The surface this binder covers is a patch of exposed aromatic side chains on the target's strands, flanked by loops that carry both positive and negative charges. The target is a DUF1905 domain-containing protein from Microbacterium, and the binder is a nanobody that reaches it with all three CDR loops and part of its framework. Every structure below, and every gain, loss or neutral effect, is a computational estimate, not a measurement.

Target sequence: MQIEFESAVTRWEKRVDDWFFATMPEEISLEIRELPAPQRGFGSLRVRARIGSSLWSTSIFFDGVAFVLPLKKAIRDAQGITEGDVVLVDLDIIDL

Starting binder sequence: QVQLQESGGGLVQAGGSLRLSCAASGSVSNIVATGWYRQAPGKLRELVAAITYLGITLYADSVKGRFTISRDNAKNTVYLQMNSLKAEDTAVYYCNARALIDGELEHYWGQGTQVTVSS

Numbering simply counts along each chain, so it won't match antibody schemes. In the starting model, the greasy center of the site is the target's Trp19, Phe21, Phe42, Phe61 and Phe62. The binder's Val32, Leu58, Leu100 and Leu105 sit against parts of it, while Tyr37 and Leu47 from the framework lean on Phe42. Around the rim, the binder's Glu104 forms a salt bridge with the target's Lys72, and Thr52 hydrogen-bonds to the backbone of Asp63. Each variant below is compared with the incumbent, the design that has done best up to that point.

## Ala33Ile

The first replacement is in CDR1. Ala33 is a small side chain that rests against the target's Phe42.

Variant Ala33Ile has much higher predicted target affinity than the incumbent, so it is carried forward. In its model, Ile33 lies against Phe61, and the binder's Tyr53 gains a hydrogen bond to Asp63. There are costs: Asn30 loses its hydrogen bond to Lys14, and the binder's Asp102 comes near the like-charged Asp17. The likely reason for the gain is size, since isoleucine offers an aromatic surface more greasy contact than alanine can.

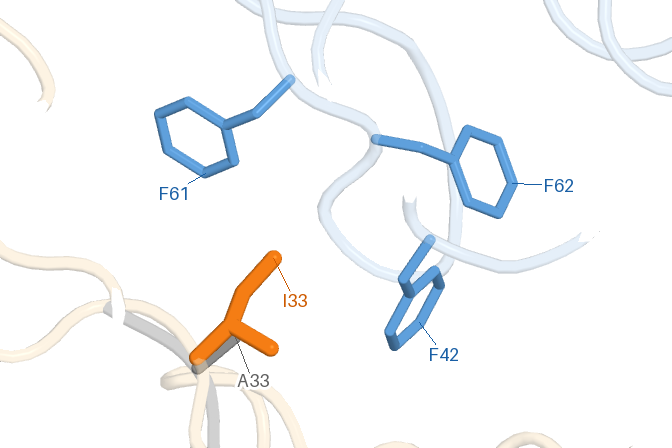
Ala33Ile beside the target's Phe42, Phe61 and Phe62, with the old side chain in gray, the new one in orange and the target's residues in blue. Only one of the repeated predictions is pictured each time, with dashes for its possible hydrogen bonds; the description keeps to bonds found in a majority of the models.

## Leu58Ile with Leu100Met

Two replacements arrive together. Leu58, in CDR2, sits against the target's Phe62. Leu100, in CDR3, covers Trp19, Phe21 and Pro70.

With both in place, the binder plausibly binds the target much worse, going by the prediction, and the incumbent stays. Ile58 now only skims Arg33, Phe62 and Gly64, while Met100 keeps Trp19 and Pro70 but leaves Phe21. Tyr53 also moves off Phe21, and Glu104 loses a hydrogen bond to Thr58. Thinner greasy contact probably contributes, but the pair can't be split to say which replacement does the damage.

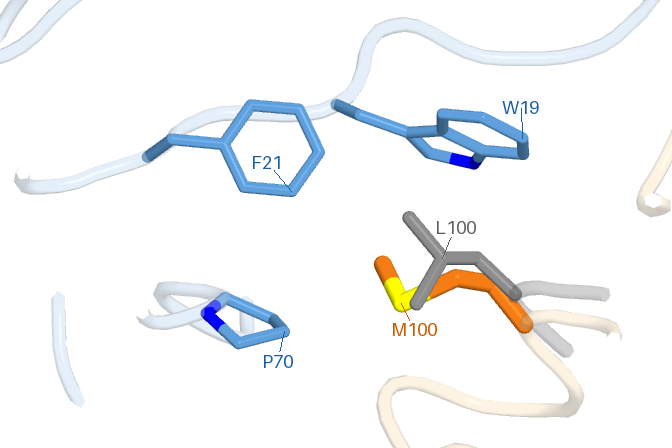
Leu100Met beside the target's Trp19, Phe21 and Pro70.

## Tyr53Trp

Tyr53 in CDR2 is a busy residue. It touches the target's Trp12, Trp19, Phe21, Phe61 and Asp63, and hydrogen-bonds to Asp63.

Looking at Tyr53Trp, the predicted binding verdict is unfavorable, and the incumbent stays. Trp53 keeps all five neighbors but not the hydrogen bond. Nearby, Ile33 comes off Phe61 and Glu104 loses its hydrogen bond to Thr58. The larger ring system may be crowding a spot that tyrosine already fills, at the expense of its neighbors.

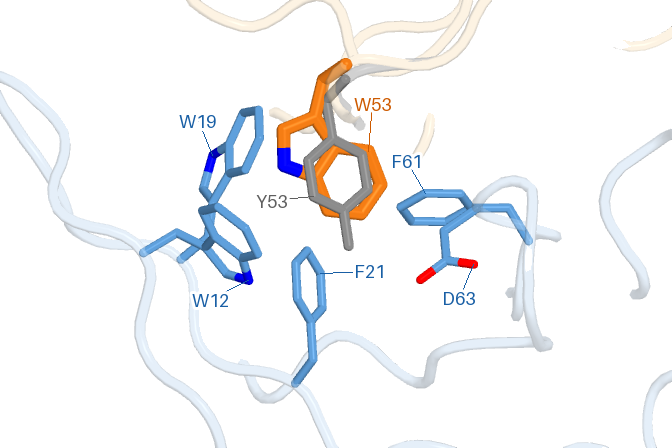
Tyr53Trp beside the target's Trp12, Trp19, Phe21, Phe61 and Asp63.

## Ile31Leu

Ile31, in CDR1, sits at the edge of the interface, with only a glancing contact to the target's Trp19.

The computed outcome for Ile31Leu is a binder likely on par with the incumbent, so the incumbent is kept. Leu31 has the same marginal contact with Trp19. Leu105 lets go of Ser59, and Asp102 is no longer close to Asp17. Swapping one greasy side chain for another of the same size, at a position that does little, would be expected to change little.

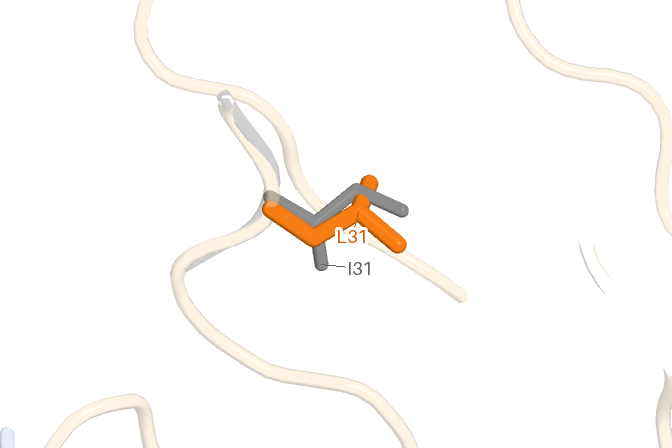
Ile31Leu, with no target residue close enough to be drawn.

## Ser29Thr with Gly103Tyr

Another pair. Ser29, in CDR1, grazes the target's Lys14 and Trp19. Gly103, in CDR3, grazes Pro70 and Lys72.

The pair was evaluated for its effect on binding to the target, and the computed call is strongly unfavorable. The incumbent stays. That may surprise, because Tyr103 makes many contacts: it touches Trp19, Pro70, Leu71 and Lys72, and hydrogen-bonds to Arg76 and to the backbone of Asp18. Thr29 makes only slight contact with Arg15. Meanwhile Tyr53 loses Trp19, Phe21 and its hydrogen bond to Asp63. A bulky Tyr103 may be buying its contacts at Tyr53's expense, though the two replacements were never separated.

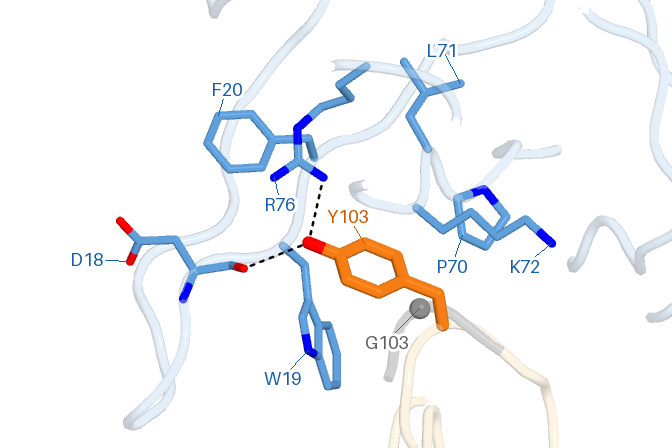
Gly103Tyr beside the target's Asp18, Trp19, Phe20, Pro70, Leu71, Lys72 and Arg76.

## Leu54Asp

Leu54, in CDR2, rests against the target's Trp12 and Asp63.

Under Leu54Asp, the interface with the target is predicted to become much weaker, and the incumbent stays. Asp54 leaves Trp12 and makes only slight contact with Asp63 and Gly64. Thr52 loses its hydrogen bond to the backbone of Asp63, and Tyr53 comes away from Trp19 and Phe21. Charge is the likely culprit: an aspartate here faces the target's own negative Asp63 and gives up greasy contact as well.

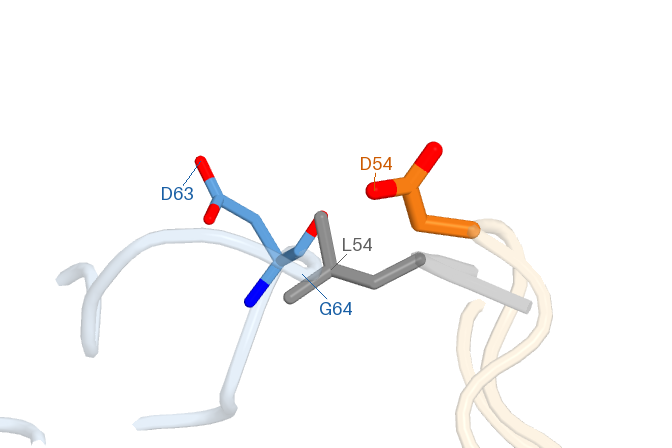
Leu54Asp beside the target's Asp63 and Gly64, with the old binder laid onto the new pose.

## Ser29Asp

Ser29 comes up again, this time alone. In the incumbent it still only grazes the target's Lys14 and Trp19.

Variant Ser29Asp has higher predicted target affinity than the incumbent, and it becomes the new one. Asp29 forms a salt bridge with Lys14, and its own backbone hydrogen-bonds to the same residue. Its side chain also hydrogen-bonds to the backbone of Arg15. The likely reason is opposite charge, with a negative side chain now facing a positively charged loop.

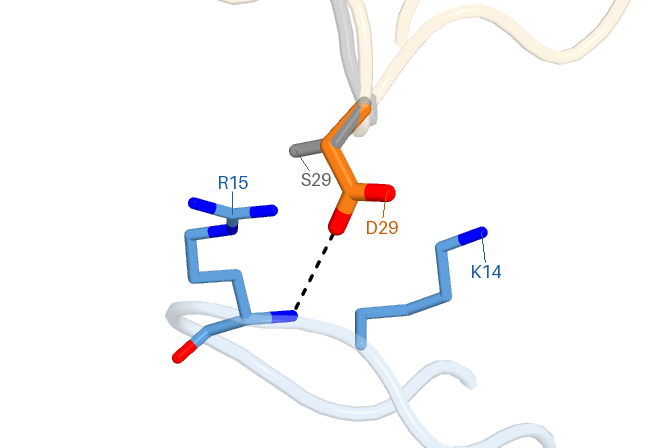
Ser29Asp beside the target's Lys14 and Arg15.

## Tyr53Phe with Leu54Lys

These neighbors in CDR2 change together. Tyr53 has the five contacts and the Asp63 hydrogen bond described earlier, and Leu54 sits against the target's Trp12 and Asp63.

With the pair in place, the binder plausibly binds the target worse, according to the prediction, and the incumbent stays. Phe53 keeps the five neighbors without the hydrogen bond. Lys54 keeps its two and adds a salt bridge with Asp63. Elsewhere, Asn30 gains a hydrogen bond to Lys14, while Asp29 loses the one to Arg15's backbone and Glu104 the one to Thr58. These mixed changes don't clearly explain the drop, and nothing here assigns it to either replacement.

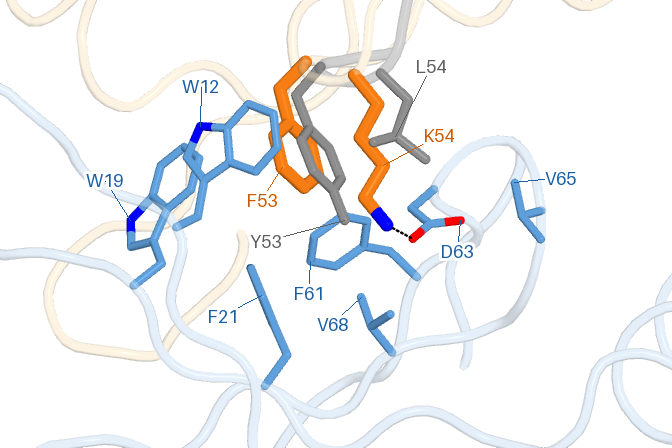
Tyr53Phe and Leu54Lys beside the target's Trp12, Trp19, Phe21, Phe61, Asp63, Val65 and Val68.

## Arg98Leu with His107Glu

Both replacements are in CDR3. Arg98 lies against the target's Phe42 and hydrogen-bonds to its backbone. His107 has only a glancing contact with Ser44.

Looking at the pair, the predicted binding verdict is favorable, and this variant becomes the incumbent. Leu98 now covers Gly41, Phe42 and Phe61. Glu107 sits against Gly41 and hydrogen-bonds to its backbone, and the binder's Asn96 settles against Phe42. A greasy side chain suits an aromatic neighborhood better than a charged one, which may be part of the reason, but the credit can't be divided between the two.

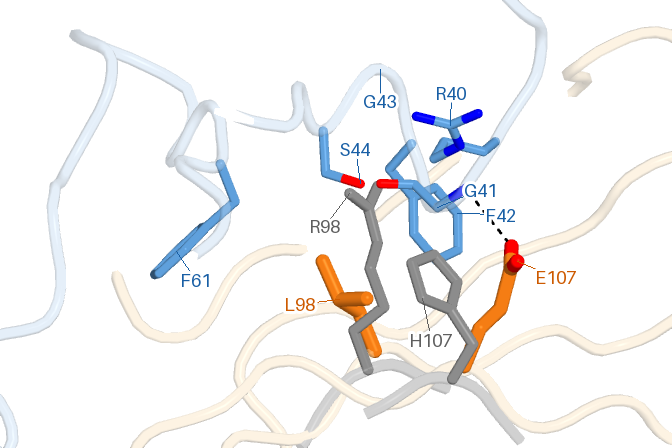
Arg98Leu and His107Glu beside the target's Arg40, Gly41, Phe42, Gly43, Ser44 and Phe61.

## Tyr53Phe

Here Tyr53 changes by itself, still with its five target neighbors and its hydrogen bond to Asp63.

The computed outcome for Tyr53Phe is a binder likely on par with the incumbent, which is therefore kept. Phe53 holds all five neighbors and loses only the hydrogen bond. Asn30 and the backbone of Gly103 gain hydrogen bonds, to Lys14 and Thr58, while Asp29 loses the one to Arg15's backbone and Leu98 leaves Phe61. The aromatic ring probably matters more at this position than the hydroxyl.

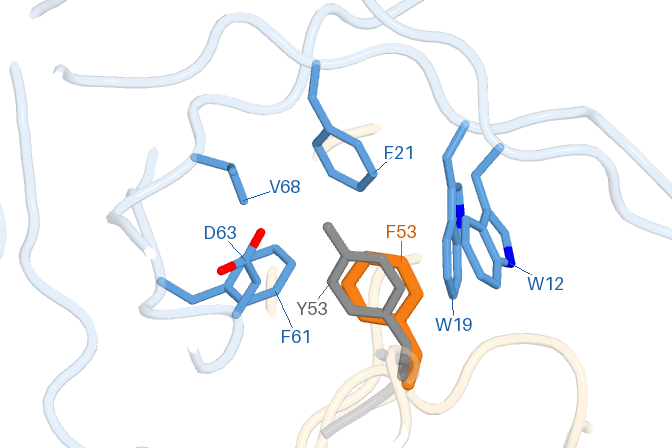
Tyr53Phe beside the target's Trp12, Trp19, Phe21, Phe61, Asp63 and Val68.

## Ile56Met

Ile56, in CDR2, sits against the target's Gly64.

Ile56Met was evaluated for its effect on binding to the target, and the predicted call is strongly unfavorable. The incumbent stays. Met56 shifts to Asp63. Thr52 loses its hydrogen bond to that residue's backbone, and Tyr53 leaves Phe21. Asp29 trades its hydrogen bond to Arg15's backbone for a salt bridge with Arg15. The longer side chain may fit poorly beside Gly64 and disturb the rest of the loop.

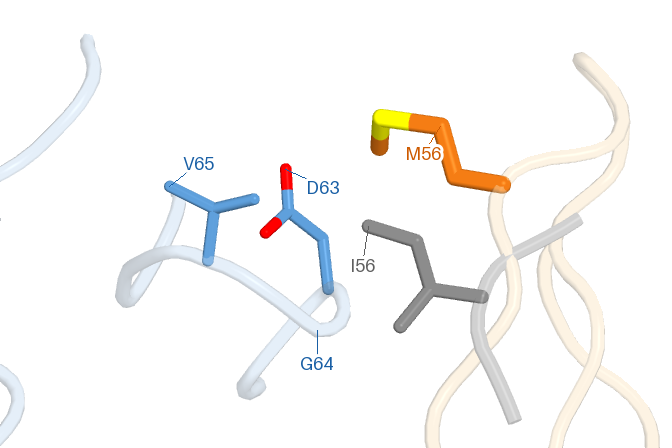
Ile56Met beside the target's Asp63, Gly64 and Val65.

## Val32Tyr

Val32, in CDR1, sits against the target's Trp19 and Phe61.

Under Val32Tyr, the interface with the target is predicted to become much weaker, so the incumbent stays. Tyr32 touches the same two residues, and three hydrogen bonds appear: from the backbones of Leu100 and Gly103 to Trp19 and Thr58, and from Asp102's side chain to the backbone of Lys73. But Ile33 and Leu98 both lose Phe61. The likely reason is bulk, with a large ring pushing in where a small side chain fits.

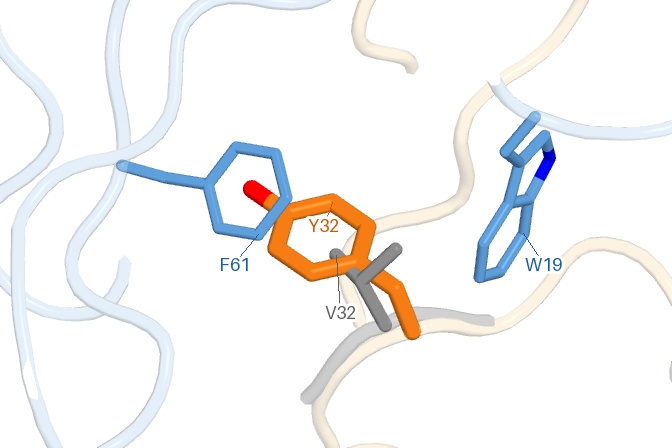
Val32Tyr beside the target's Trp19 and Phe61.

## Ile56Arg

Back to Ile56 and its contact with the target's Gly64, now with a charged replacement.

Variant Ile56Arg has much lower predicted target affinity than the incumbent, which is kept. Arg56 does form a salt bridge with Asp63 and touches Val65. Yet Thr52 loses both its contact with Asp63 and its hydrogen bond to the backbone there, and Asp29 loses its hydrogen bond to Arg15's backbone. As with methionine, a longer side chain seems to upset this spot, and the new salt bridge doesn't appear to make up for it.

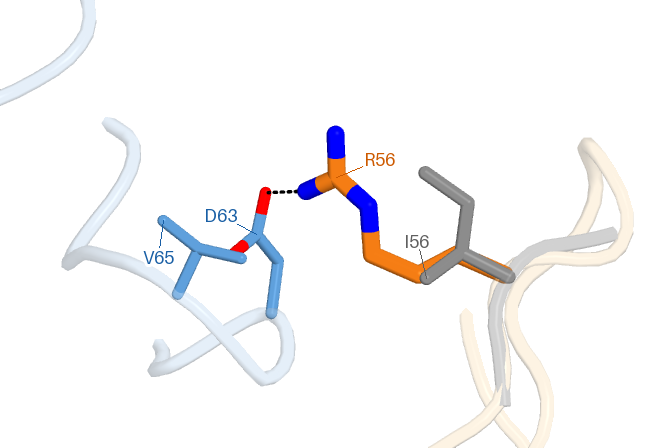
Ile56Arg beside the target's Asp63 and Val65, with the old binder laid onto the new pose.

## Leu54Lys

Leu54 also gets a solo test of lysine. It starts from the same contacts with the target's Trp12 and Asp63.

With Leu54Lys in place, the binder plausibly binds the target about the same, by prediction, and the incumbent stays. Lys54 keeps both neighbors and adds a salt bridge with Asp63, but Tyr53 gives up its hydrogen bond to that same aspartate. Asn30 gains a hydrogen bond to Lys14 as Asp29 loses one to Arg15's backbone. The gains and losses may roughly cancel.

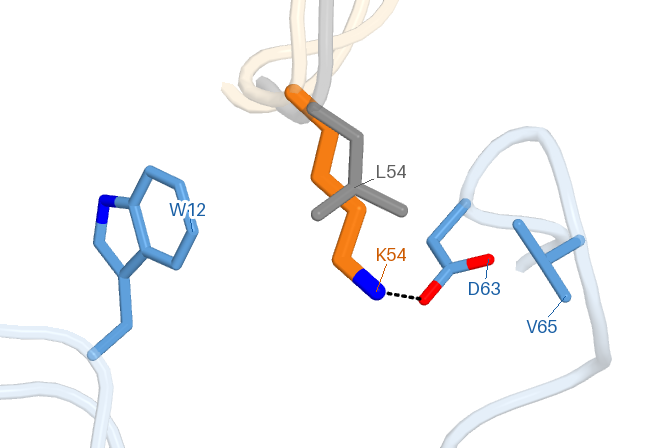
Leu54Lys beside the target's Trp12, Asp63 and Val65.

## Thr52Ile

Thr52, in CDR2, sits against the target's Asp63 and hydrogen-bonds to its backbone.

Looking at Thr52Ile, the predicted binding verdict is unfavorable, and the incumbent stays. Ile52 still touches Asp63 but has no polar group in its side chain to keep the hydrogen bond. Tyr53 loses both its contact and its hydrogen bond with Asp63. The lost polarity is the likely reason.

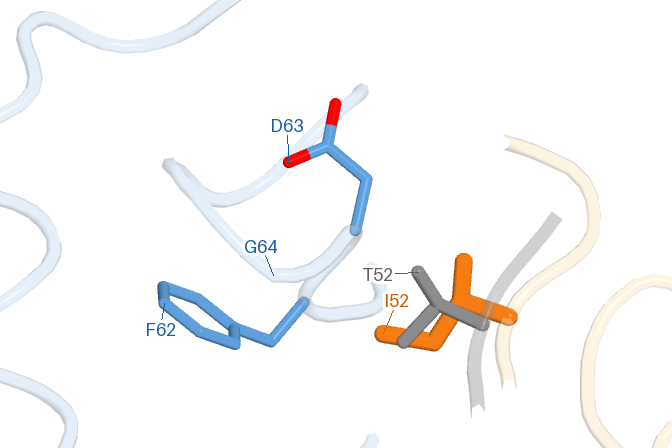
Thr52Ile beside the target's Phe62, Asp63 and Gly64.

## Tyr53Lys

Tyr53 is replaced once more, from the same five contacts and the hydrogen bond to the target's Asp63.

The computed outcome for Tyr53Lys is a binder likely much looser than the incumbent, which stays in place. Lys53 touches only Trp12 and Trp19. Glu104 loses both its hydrogen bond to Thr58 and its salt bridge with Lys72. A flexible, charged chain is probably a poor substitute for an aromatic ring among so many aromatic neighbors.

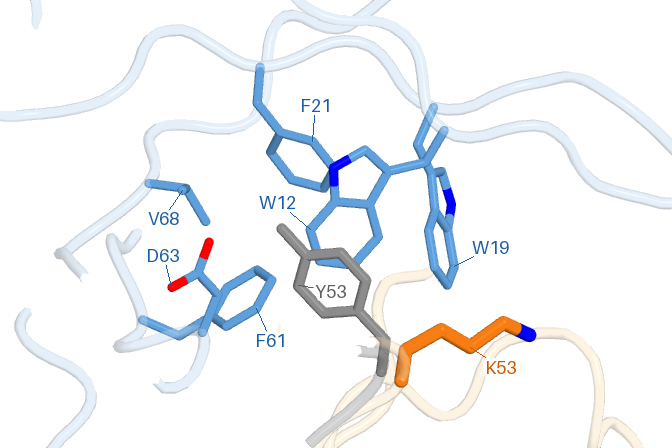
Tyr53Lys beside the target's Trp12, Trp19, Phe21, Phe61, Asp63 and Val68.

## The overall best

The best design is the incumbent that has stood since Arg98Leu with His107Glu. It carries those two replacements plus Ala33Ile and Ser29Asp, and is predicted to bind far better than the start.

Final binder sequence: QVQLQESGGGLVQAGGSLRLSCAASGSVDNIVITGWYRQAPGKLRELVAAITYLGITLYADSVKGRFTISRDNAKNTVYLQMNSLKAEDTAVYYCNALALIDGELEEYWGQGTQVTVSS

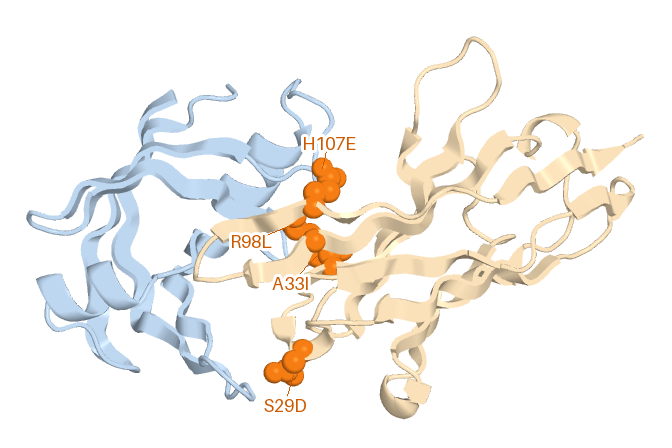
The whole final complex, with the target in pale blue, the binder in pale orange and the side chains that differ from the start as orange spheres.

## What this target wants from a binder

The predictions favor greasy side chains of the right size over the aromatic center. Position 33 gains from isoleucine over alanine, while position 32 does better with valine than with tyrosine. Position 53 wants a single aromatic ring: tyrosine and phenylalanine come out level, tryptophan worse and lysine much worse. Leucines at 58 and 100 look worth keeping, though they were only changed together.

Around Asp63, threonine at 52 is favored for its hydrogen bond. Position 54 accepts leucine or lysine but not aspartate, and 56 favors isoleucine over the longer methionine and arginine. Near Lys14 and Arg15, aspartate at 29 is favored. Leucine at 98 and glutamate at 107 help as a pair, with their shares unknown. Position 31 seems indifferent to isoleucine or leucine.

What to avoid is extra bulk where the fit is already close, negative charge beside Asp63, and trust in a new contact for its own sake. Several variants gain a salt bridge or hydrogen bonds and are still predicted to bind worse, often as neighboring contacts slip.